# Antibody variants against Deinococcus 4a-hydroxytetrahydrobiopterin dehydratase

The target is 4a-hydroxytetrahydrobiopterin dehydratase from Deinococcus: MTYDPRMGYDPDRKLSDGDVQARKPAGWWGDDGRLWREVTFDSYQAGVDFAVRVAALAEEQNHHPDIFIFYRRVRLNYFTHDAGGVTERDIQGAGAVNGLLGE

The starting antibody Fv, with each chain numbered sequentially, is: VH: QVQLVQSGAEVKKPGSSVKVSCKASGYTFTDDYINWVRQAPGQGLEYLGIIYPTFGPANYNEKFKGRVTITADKSTSTAYMELSSLRSEDTAVYYCARNRITASSGGYGLPVWGQGTMVTVSS VL: DVVMTQSPLSLPVTLGQPASISCRSSQSLKYGTGPSQLYWFQQRPGQSPRRLIYQASKRDSGVPDRFSGSGSGTDFTLKISRVEAEDVGVYYCMQGLYDLYTFGQGTKLEIK

Predicted structure:
Amino acid sequence: MTYDPRMGYDPDRKLSDGDVQARKPAGWWGDDGRLWREVTFDSYQAGVDFAVRVAALAEEQNHHPDIFIFYRRVRLNYFTHDAGGVTERDIQGAGAVNGLLGE
Amino acid sequence: QVQLVQSGAEVKKPGSSVKVSCKASGYTFTDDYINWVRQAPGQGLEYLGIIYPTFGPANYNEKFKGRVTITADKSTSTAYMELSSLRSEDTAVYYCARNRITASSGGYGLPVWGQGTMVTVSS
Amino acid sequence: DVVMTQSPLSLPVTLGQPASISCRSSQSLKYGTGPSQLYWFQQRPGQSPRRLIYQASKRDSGVPDRFSGSGSGTDFTLKISRVEAEDVGVYYCMQGLYDLYTFGQGTKLEIK
């Protein structure tokens, strides 16, 4: 058992649905299997630019969402494959994405 | 110019249900999250829940224990909040408010509110 | 749940004098280096709430510059540099970090 005392919980363990619903960042949807969010933009290029920023964030955190680029709309999915669902890393990733939207 | 226009005041008996509507205009309804907030007379603001009309789902304040249902009709750009098993303490003004799902920094945190709908629960 | 605590709950102020309202959250309202997800609303008597400040310190369009927000993380302040008669009402802070937003109790501003 590997526990990261700096976080208080094992960040790689699957969260219960109750924990996910209580802690999922504003604007995110889903359950203990997957978190998702959509964002719309005034232009196609703005969506692509956002996706690039999300990708850079994901590389920095070494934890990556699926990124879907549609016409003036981007969808993001977070889950942790090895855990079979949503972990603390997905919560923190989704929250950090919200920080990018506030800029 | 975005507006949220709510249905008119209602007087209800205990044990019945009420359904309040919130029609969005001047803007694409599918780019919004619609939130519901209530305020009992002389009291503070209490959050009820949120819906993303494009895909559902809705998410609810657990305090209401399954009494609240939030829905949306994309074809009419209208969101609805239904509260069942009404009690006298449900007497309040019910507001809808929107977030944008856009990247703009001012779109989150309930920038636009409806005018409110007074619901009075009395025998 | 994120608990939002305002002080004072009642704030009588002389016209033209400054006013200050404190809001504290039970946990940090930021992720990483992002802005604090703290919002301030004004509700004049008989009206819907109106947002004044978003993301702790950013003033909405049309909000007079005598209103300012400050703070980060857990401790936030709304200031009115010179209170005017039209400022009478109740002021609420709100956390926007998680779904199911939560509000402070409200601060009733009155003219003495």

All structures and binding effects here are computed predictions, not experimental findings.

## Step 1: heavy-chain Y108F

Problem: How does heavy-chain Y108F change affinity for the target?

Solution: It is predicted to raise it greatly, and the variant becomes the running best. In CDR-H3, tyrosine hydrogen-bonds to target R37 and rests against R37 and L101. Phenylalanine gives up that bond and L101, but lies against target A26, G27, R37 and E103. Elsewhere, heavy-chain T102 gains hydrogen bonds to target T40, while light-chain D99 loses its bond to target G27. Removing the hydroxyl may let the ring, and the loop with it, settle more snugly.

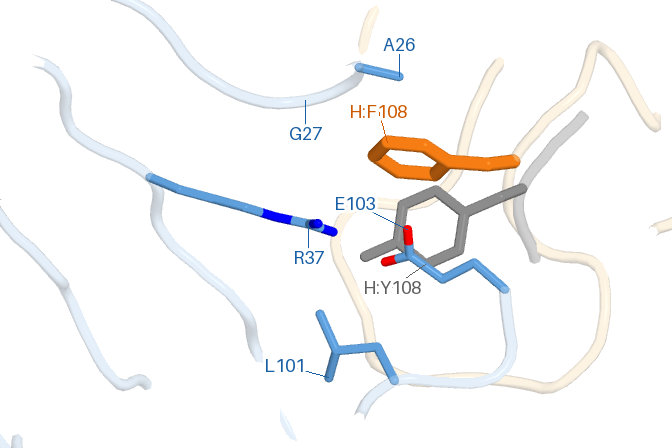
Heavy-chain Y108F, with the old side chain gray, the new one orange, and target A26, G27, R37, L101 and E103 blue. Throughout, dashed lines are the polar contacts of just the one model drawn; some don't hold up in repeat predictions, and the text doesn't count them.

## Step 2: heavy-chain Y33E

Problem: Does heavy-chain Y33E favour binding or disfavour it?

Solution: It strongly disfavours predicted binding, so tyrosine stays. This CDR-H1 residue both packs against and hydrogen-bonds with target G27 and W29. Glutamate cannot be placed reliably, leaving its contacts unknown, but a charged, flexible side chain is plausibly a poor substitute for a ring beside tryptophan.

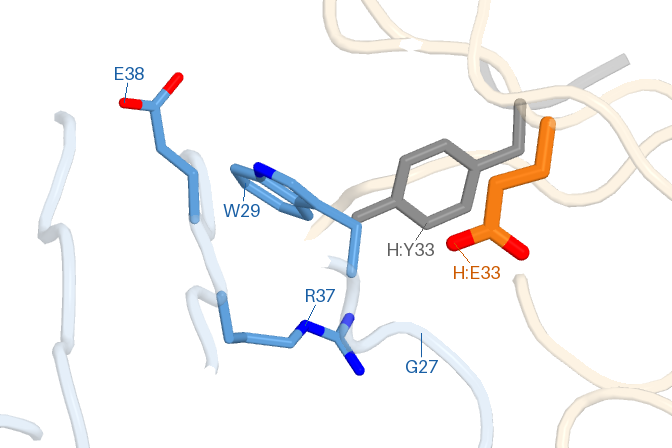
Heavy-chain Y33E with target G27, W29, R37 and E38.

## Step 3: light-chain Y98F

Problem: Is light-chain Y98F likely to be harmful to binding?

Solution: No, it is predicted to be neutral, and the running best is unchanged. Either ring at this CDR-L3 position leans on target R23, which suggests that the hydroxyl contributes little.

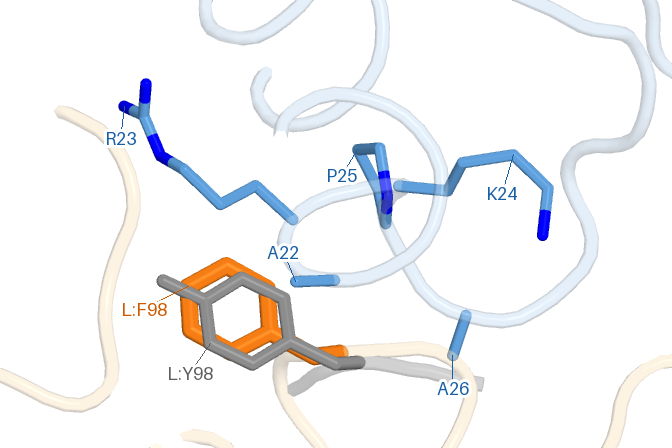
Light-chain Y98F beside target A22 through A26.

## Step 4: light-chain D99A

Problem: Does light-chain D99A compromise binding relative to the running best?

Solution: No, it is a predicted improvement and is carried forward. The CDR-L3 aspartate forms a salt bridge with target K24. Alanine replaces this with packing and keeps the backbone hydrogen bond to the same lysine. Meanwhile, heavy-chain N59 gains a hydrogen bond to target K24 and contact with target W29. Charged groups are costly to pull out of water, so the salt bridge may be worth less than the arrangement that replaces it.

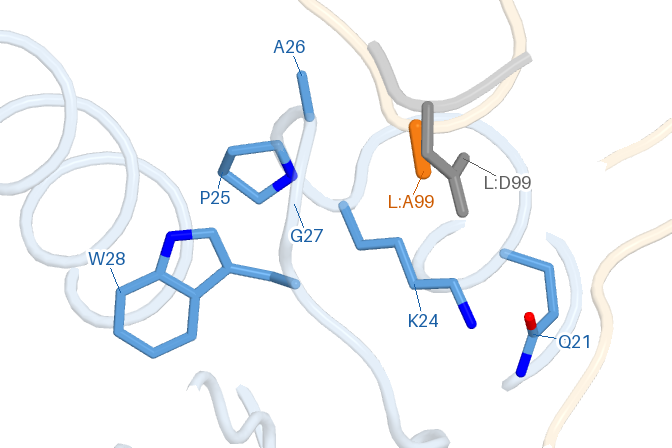
Light-chain D99A with target Q21 and K24 through W28.

## Step 5: light-chain G96Y

Problem: How does the light-chain G96Y variant compare with the running best in affinity?

Solution: It falls far short in the prediction and is dropped. The CDR-L3 glycine only grazes target A26, whereas tyrosine presses against it. Although heavy-chain A103 gains a backbone bond to target G102, heavy-chain T102 loses a hydrogen bond to target T40, and heavy-chain F108 and light-chain Q55 lose interactions with target E103. The added bulk probably displaces neighbouring loops.

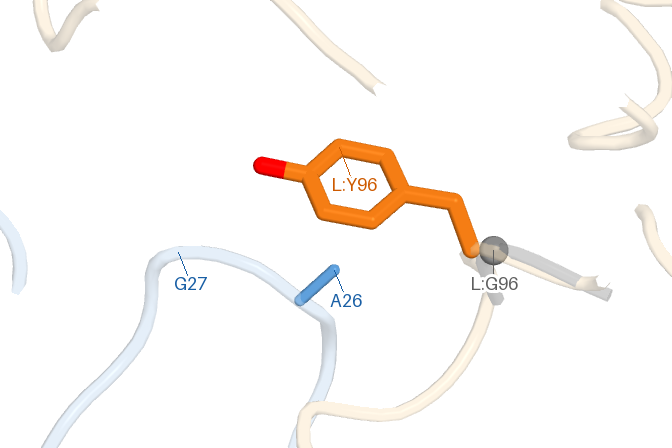
Light-chain G96Y with target A26 and G27.

## Step 6: heavy-chain I101P

Problem: Can the heavy-chain I101P variant out-bind the running best?

Solution: No, it is expected to bind less well, so isoleucine remains. This CDR-H3 residue sits against target T40, in a strand, and their backbones hydrogen-bond. Proline merely skims target R37, E38 and V39, and neighbouring heavy-chain T102 also loses a bond to target T40. With no amide hydrogen and a constrained backbone, proline likely disrupts the pairing along this strand.

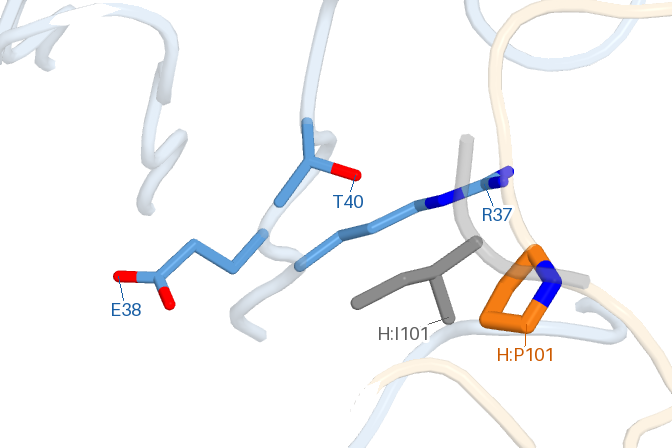
Heavy-chain I101P with target R37, E38 and T40.

## Step 7: heavy-chain S104T

Problem: How does heavy-chain S104T change affinity for the target?

Solution: It is predicted to leave it about the same, and serine is kept. Both residues make only glancing contact from CDR-H3 with target G102 and E103, so the extra methyl group seems to have little to engage.

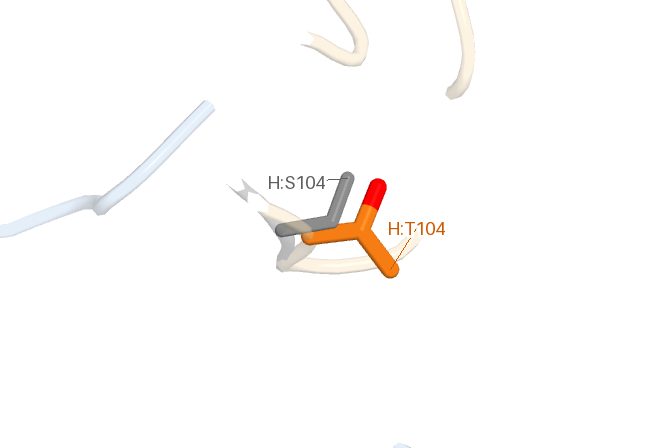
Heavy-chain S104T, with no target residue near enough to be drawn.

## Step 8: light-chain Q55S

Problem: Does light-chain Q55S favour binding or disfavour it?

Solution: Neither, according to the prediction, so glutamine stays. From CDR-L2, either residue hydrogen-bonds to the backbone of target E103. Serine loses glutamine's packing there, while light-chain P35 picks up contact with target G99. A small polar side chain appears sufficient.

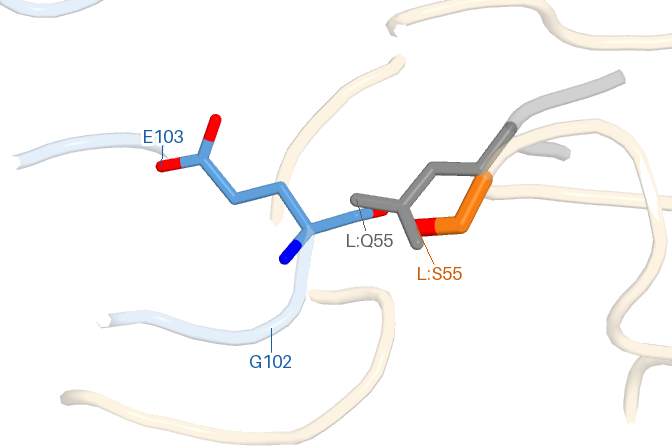
Light-chain Q55S with target G102 and E103.

## Step 9: heavy-chain F55Y

Problem: Is heavy-chain F55Y likely to be harmful to binding?

Solution: No, it is predicted to be beneficial, and the swap joins the running best. The CDR-H2 phenylalanine lies against target W36 and E38. Tyrosine preserves this fit and adds hydrogen bonds to target E38 and R75, both in strands. The benefit plausibly comes from a hydroxyl that finds polar partners, though contacts also shift elsewhere, including a new backbone bond between heavy-chain G106 and target G102.

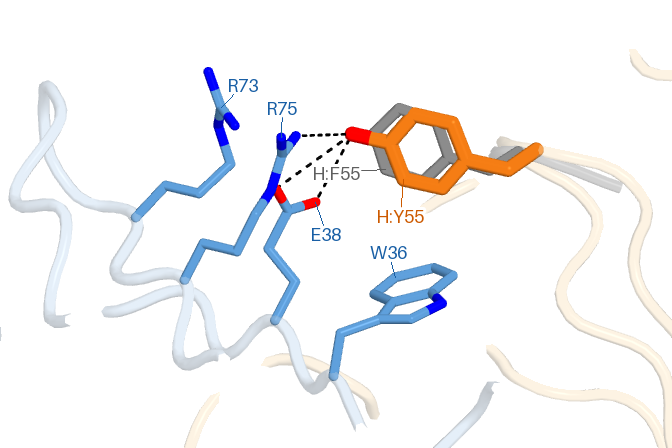
Heavy-chain F55Y with target W36, E38, R73 and R75.

## Step 10: heavy-chain Y52R

Problem: Does heavy-chain Y52R compromise binding relative to the running best?

Solution: Yes, modelled binding suffers badly, and the swap is discarded. The CDR-H2 tyrosine nestles against target W29 and W36 and hydrogen-bonds to target E38. Arginine forms a salt bridge with that glutamate and still touches W29, but leaves W36. Heavy-chain Y33 and I50 also lose interactions with target W29. Pairing charges apparently cannot compensate for disturbing this aromatic cluster.

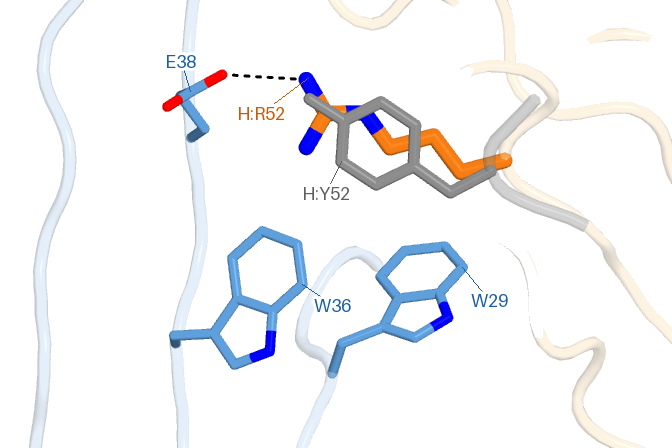
Heavy-chain Y52R with target W29, W36 and E38.

## Step 11: heavy-chain S105Y

Problem: How does the affinity of the heavy-chain S105Y variant compare with that of the running best?

Solution: Its predicted affinity falls short, so serine remains. Serine, in CDR-H3, scarcely reaches target G102. Tyrosine packs against target G102 and E103 and hydrogen-bonds to the latter's backbone. These added contacts do not explain the decline.

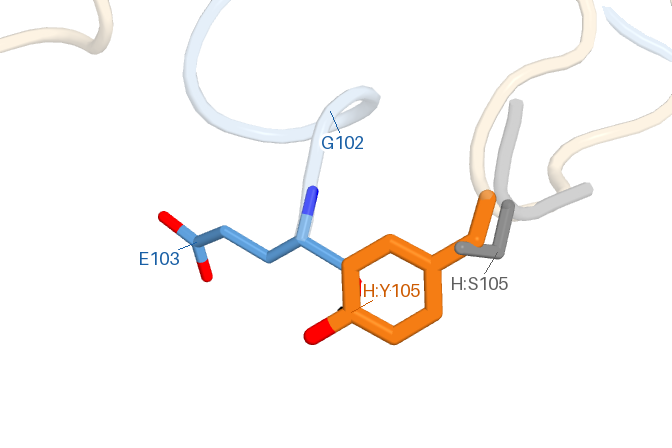
Heavy-chain S105Y with target G102 and E103.

## Step 12: heavy-chain F108K

Problem: Can the heavy-chain F108K variant out-bind the running best?

Solution: No, its computed binding is weaker, and phenylalanine stays. Lysine forms a salt bridge with target E103, but abandons the ring's packing against target A26, G27 and R37 and brings a positive charge near that arginine. Heavy-chain I101 and T102 also lose backbone bonds to target T40. Repulsion and lost packing probably outweigh the new ion pair.

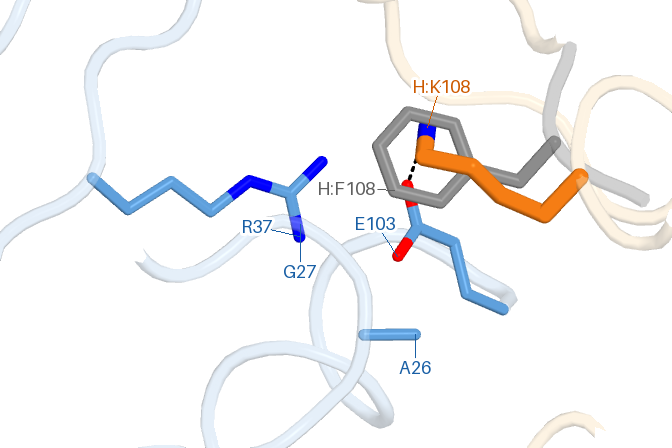
Heavy-chain F108K with target A26, G27, R37 and E103.

## Step 13: light-chain Y101G

Problem: How does light-chain Y101G change affinity for the target?

Solution: It is expected to lower it, so the swap is not kept. The CDR-L3 tyrosine only brushes target A26, and glycine makes no consistent contact. Direct contacts explain little here; the ring may instead support the surrounding antibody loops.

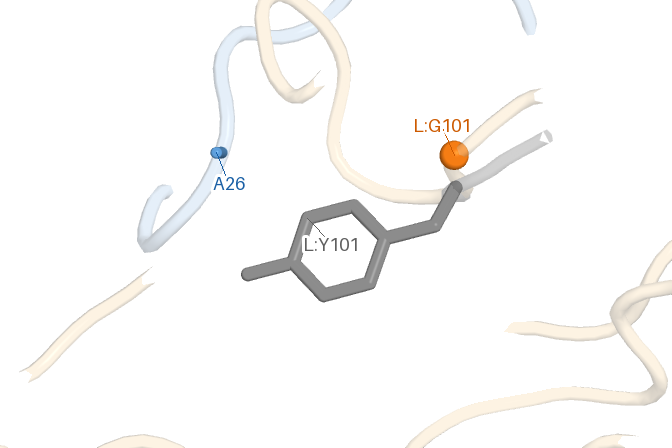
Light-chain Y101G with target A26.

## Step 14: heavy-chain A103L

Problem: Does heavy-chain A103L favour binding or disfavour it?

Solution: It is predicted to disfavour it sharply, and alanine is retained. In CDR-H3, alanine touches target F41 and shares a backbone hydrogen bond with target T40. Leucine reaches target L101 as well as F41 but loses that bond. Hydrogen bonds from heavy-chain T102 to target T40 and from heavy-chain Y52 to target E38 disappear too. The larger side chain may prise the loop away from the strand.

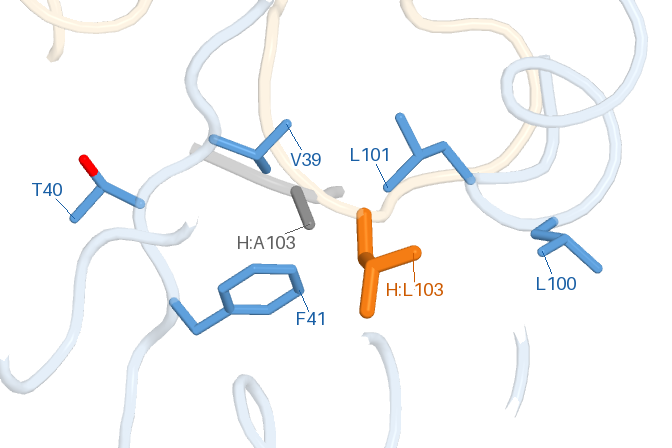
Heavy-chain A103L with target V39, T40, F41, L100 and L101.

## Step 15: heavy-chain T102Y

Problem: Is heavy-chain T102Y likely to be harmful to binding?

Solution: Yes, it is predicted to be very harmful, so threonine stays. This CDR-H3 residue hydrogen-bonds to target T40 through both backbone and side chain. Tyrosine's placement is too uncertain to describe, but its hydroxyl lies much farther from the backbone and probably cannot reproduce that close pairing.

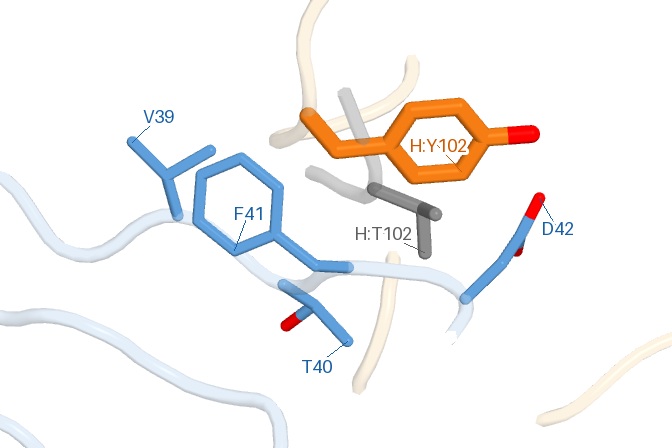
Heavy-chain T102Y beside target V39 through D42.

## Step 16: light-chain Y98S

Problem: Does light-chain Y98S compromise binding relative to the running best?

Solution: No, predicted binding roughly matches, and the running best stands. Serine gives up tyrosine's packing against target R23 and only lightly touches the residues around it. As with phenylalanine here, light-chain Y31 gains contact with target Q92. Together, these swaps suggest that the ring at light-chain position 98 is dispensable.

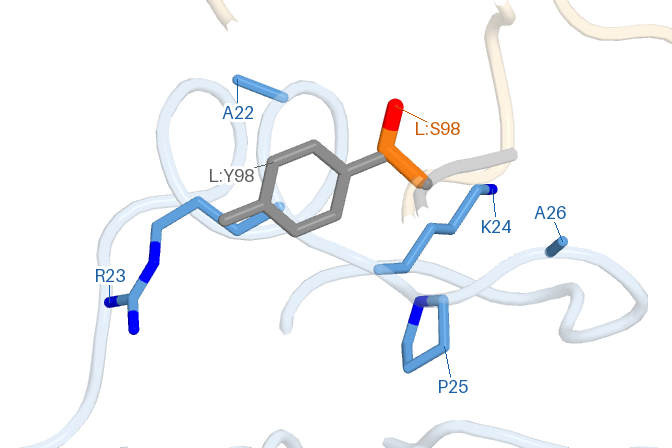
Light-chain Y98S beside target A22 through A26.

## Step 17: heavy-chain Y55V

Problem: How does the heavy-chain Y55V variant compare with the running best in affinity?

Solution: It is predicted to fall short, so tyrosine is kept. Valine still meets target W36, but loses the packing against target E38 and the hydrogen bonds to target E38 and R75. This supports the inference that the position benefits from tyrosine's reach and polar tip.

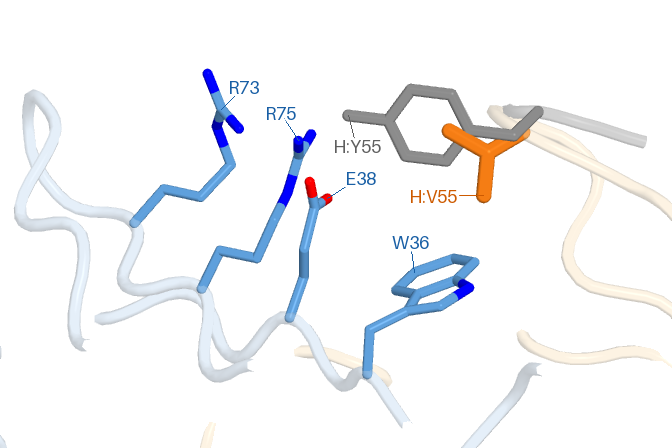
Heavy-chain Y55V with target W36, E38, R73 and R75.

## The overall best design

The best design combines heavy-chain Y108F and F55Y with light-chain D99A. It is predicted to bind far better than the start, and its interface is modelled with confidence.

Its sequence is: VH: QVQLVQSGAEVKKPGSSVKVSCKASGYTFTDDYINWVRQAPGQGLEYLGIIYPTYGPANYNEKFKGRVTITADKSTSTAYMELSSLRSEDTAVYYCARNRITASSGGFGLPVWGQGTMVTVSS VL: DVVMTQSPLSLPVTLGQPASISCRSSQSLKYGTGPSQLYWFQQRPGQSPRRLIYQASKRDSGVPDRFSGSGSGTDFTLKISRVEAEDVGVYYCMQGLYALYTFGQGTKLEIK

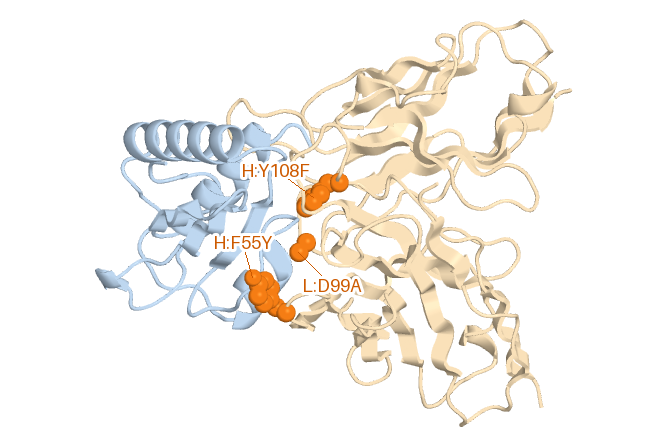
The whole final complex, with the target pale blue, the binder pale orange and the side chains that differ from the start as orange spheres.

## What this target wants from a binder

The predictions favour aromatic residues around target W29 and W36. Tyrosines at heavy-chain positions 33, 52 and 55 combine packing with hydrogen bonds, and glutamate, arginine and valine, respectively, all do worse. At heavy-chain 108, facing target A26, G27 and R37, phenylalanine is preferred to tyrosine or lysine, so a hydroxyl's value depends on its site.

They also favour close backbone pairing between CDR-H3 and target T40. Heavy-chain I101, T102 and A103 provide it, apparently needing a backbone free of proline at 101, a short hydrogen-bonding side chain at 102 and a small one at 103.

Along the target's K24 to A26 loop, light-chain glycine at 96 and alanine at 99 are preferred, and light-chain Y101 is worth keeping despite its slight contact. Light-chain positions 55 and 98 and heavy-chain 104 tolerate the swaps tried.

The changes to avoid are added bulk at light-chain 96 or heavy-chain 102, 103 and 105, and charges in place of the central aromatic rings. In these predictions, a new contact or salt bridge does not make up for disturbing the tryptophan cluster or the hydrogen bonds to target T40.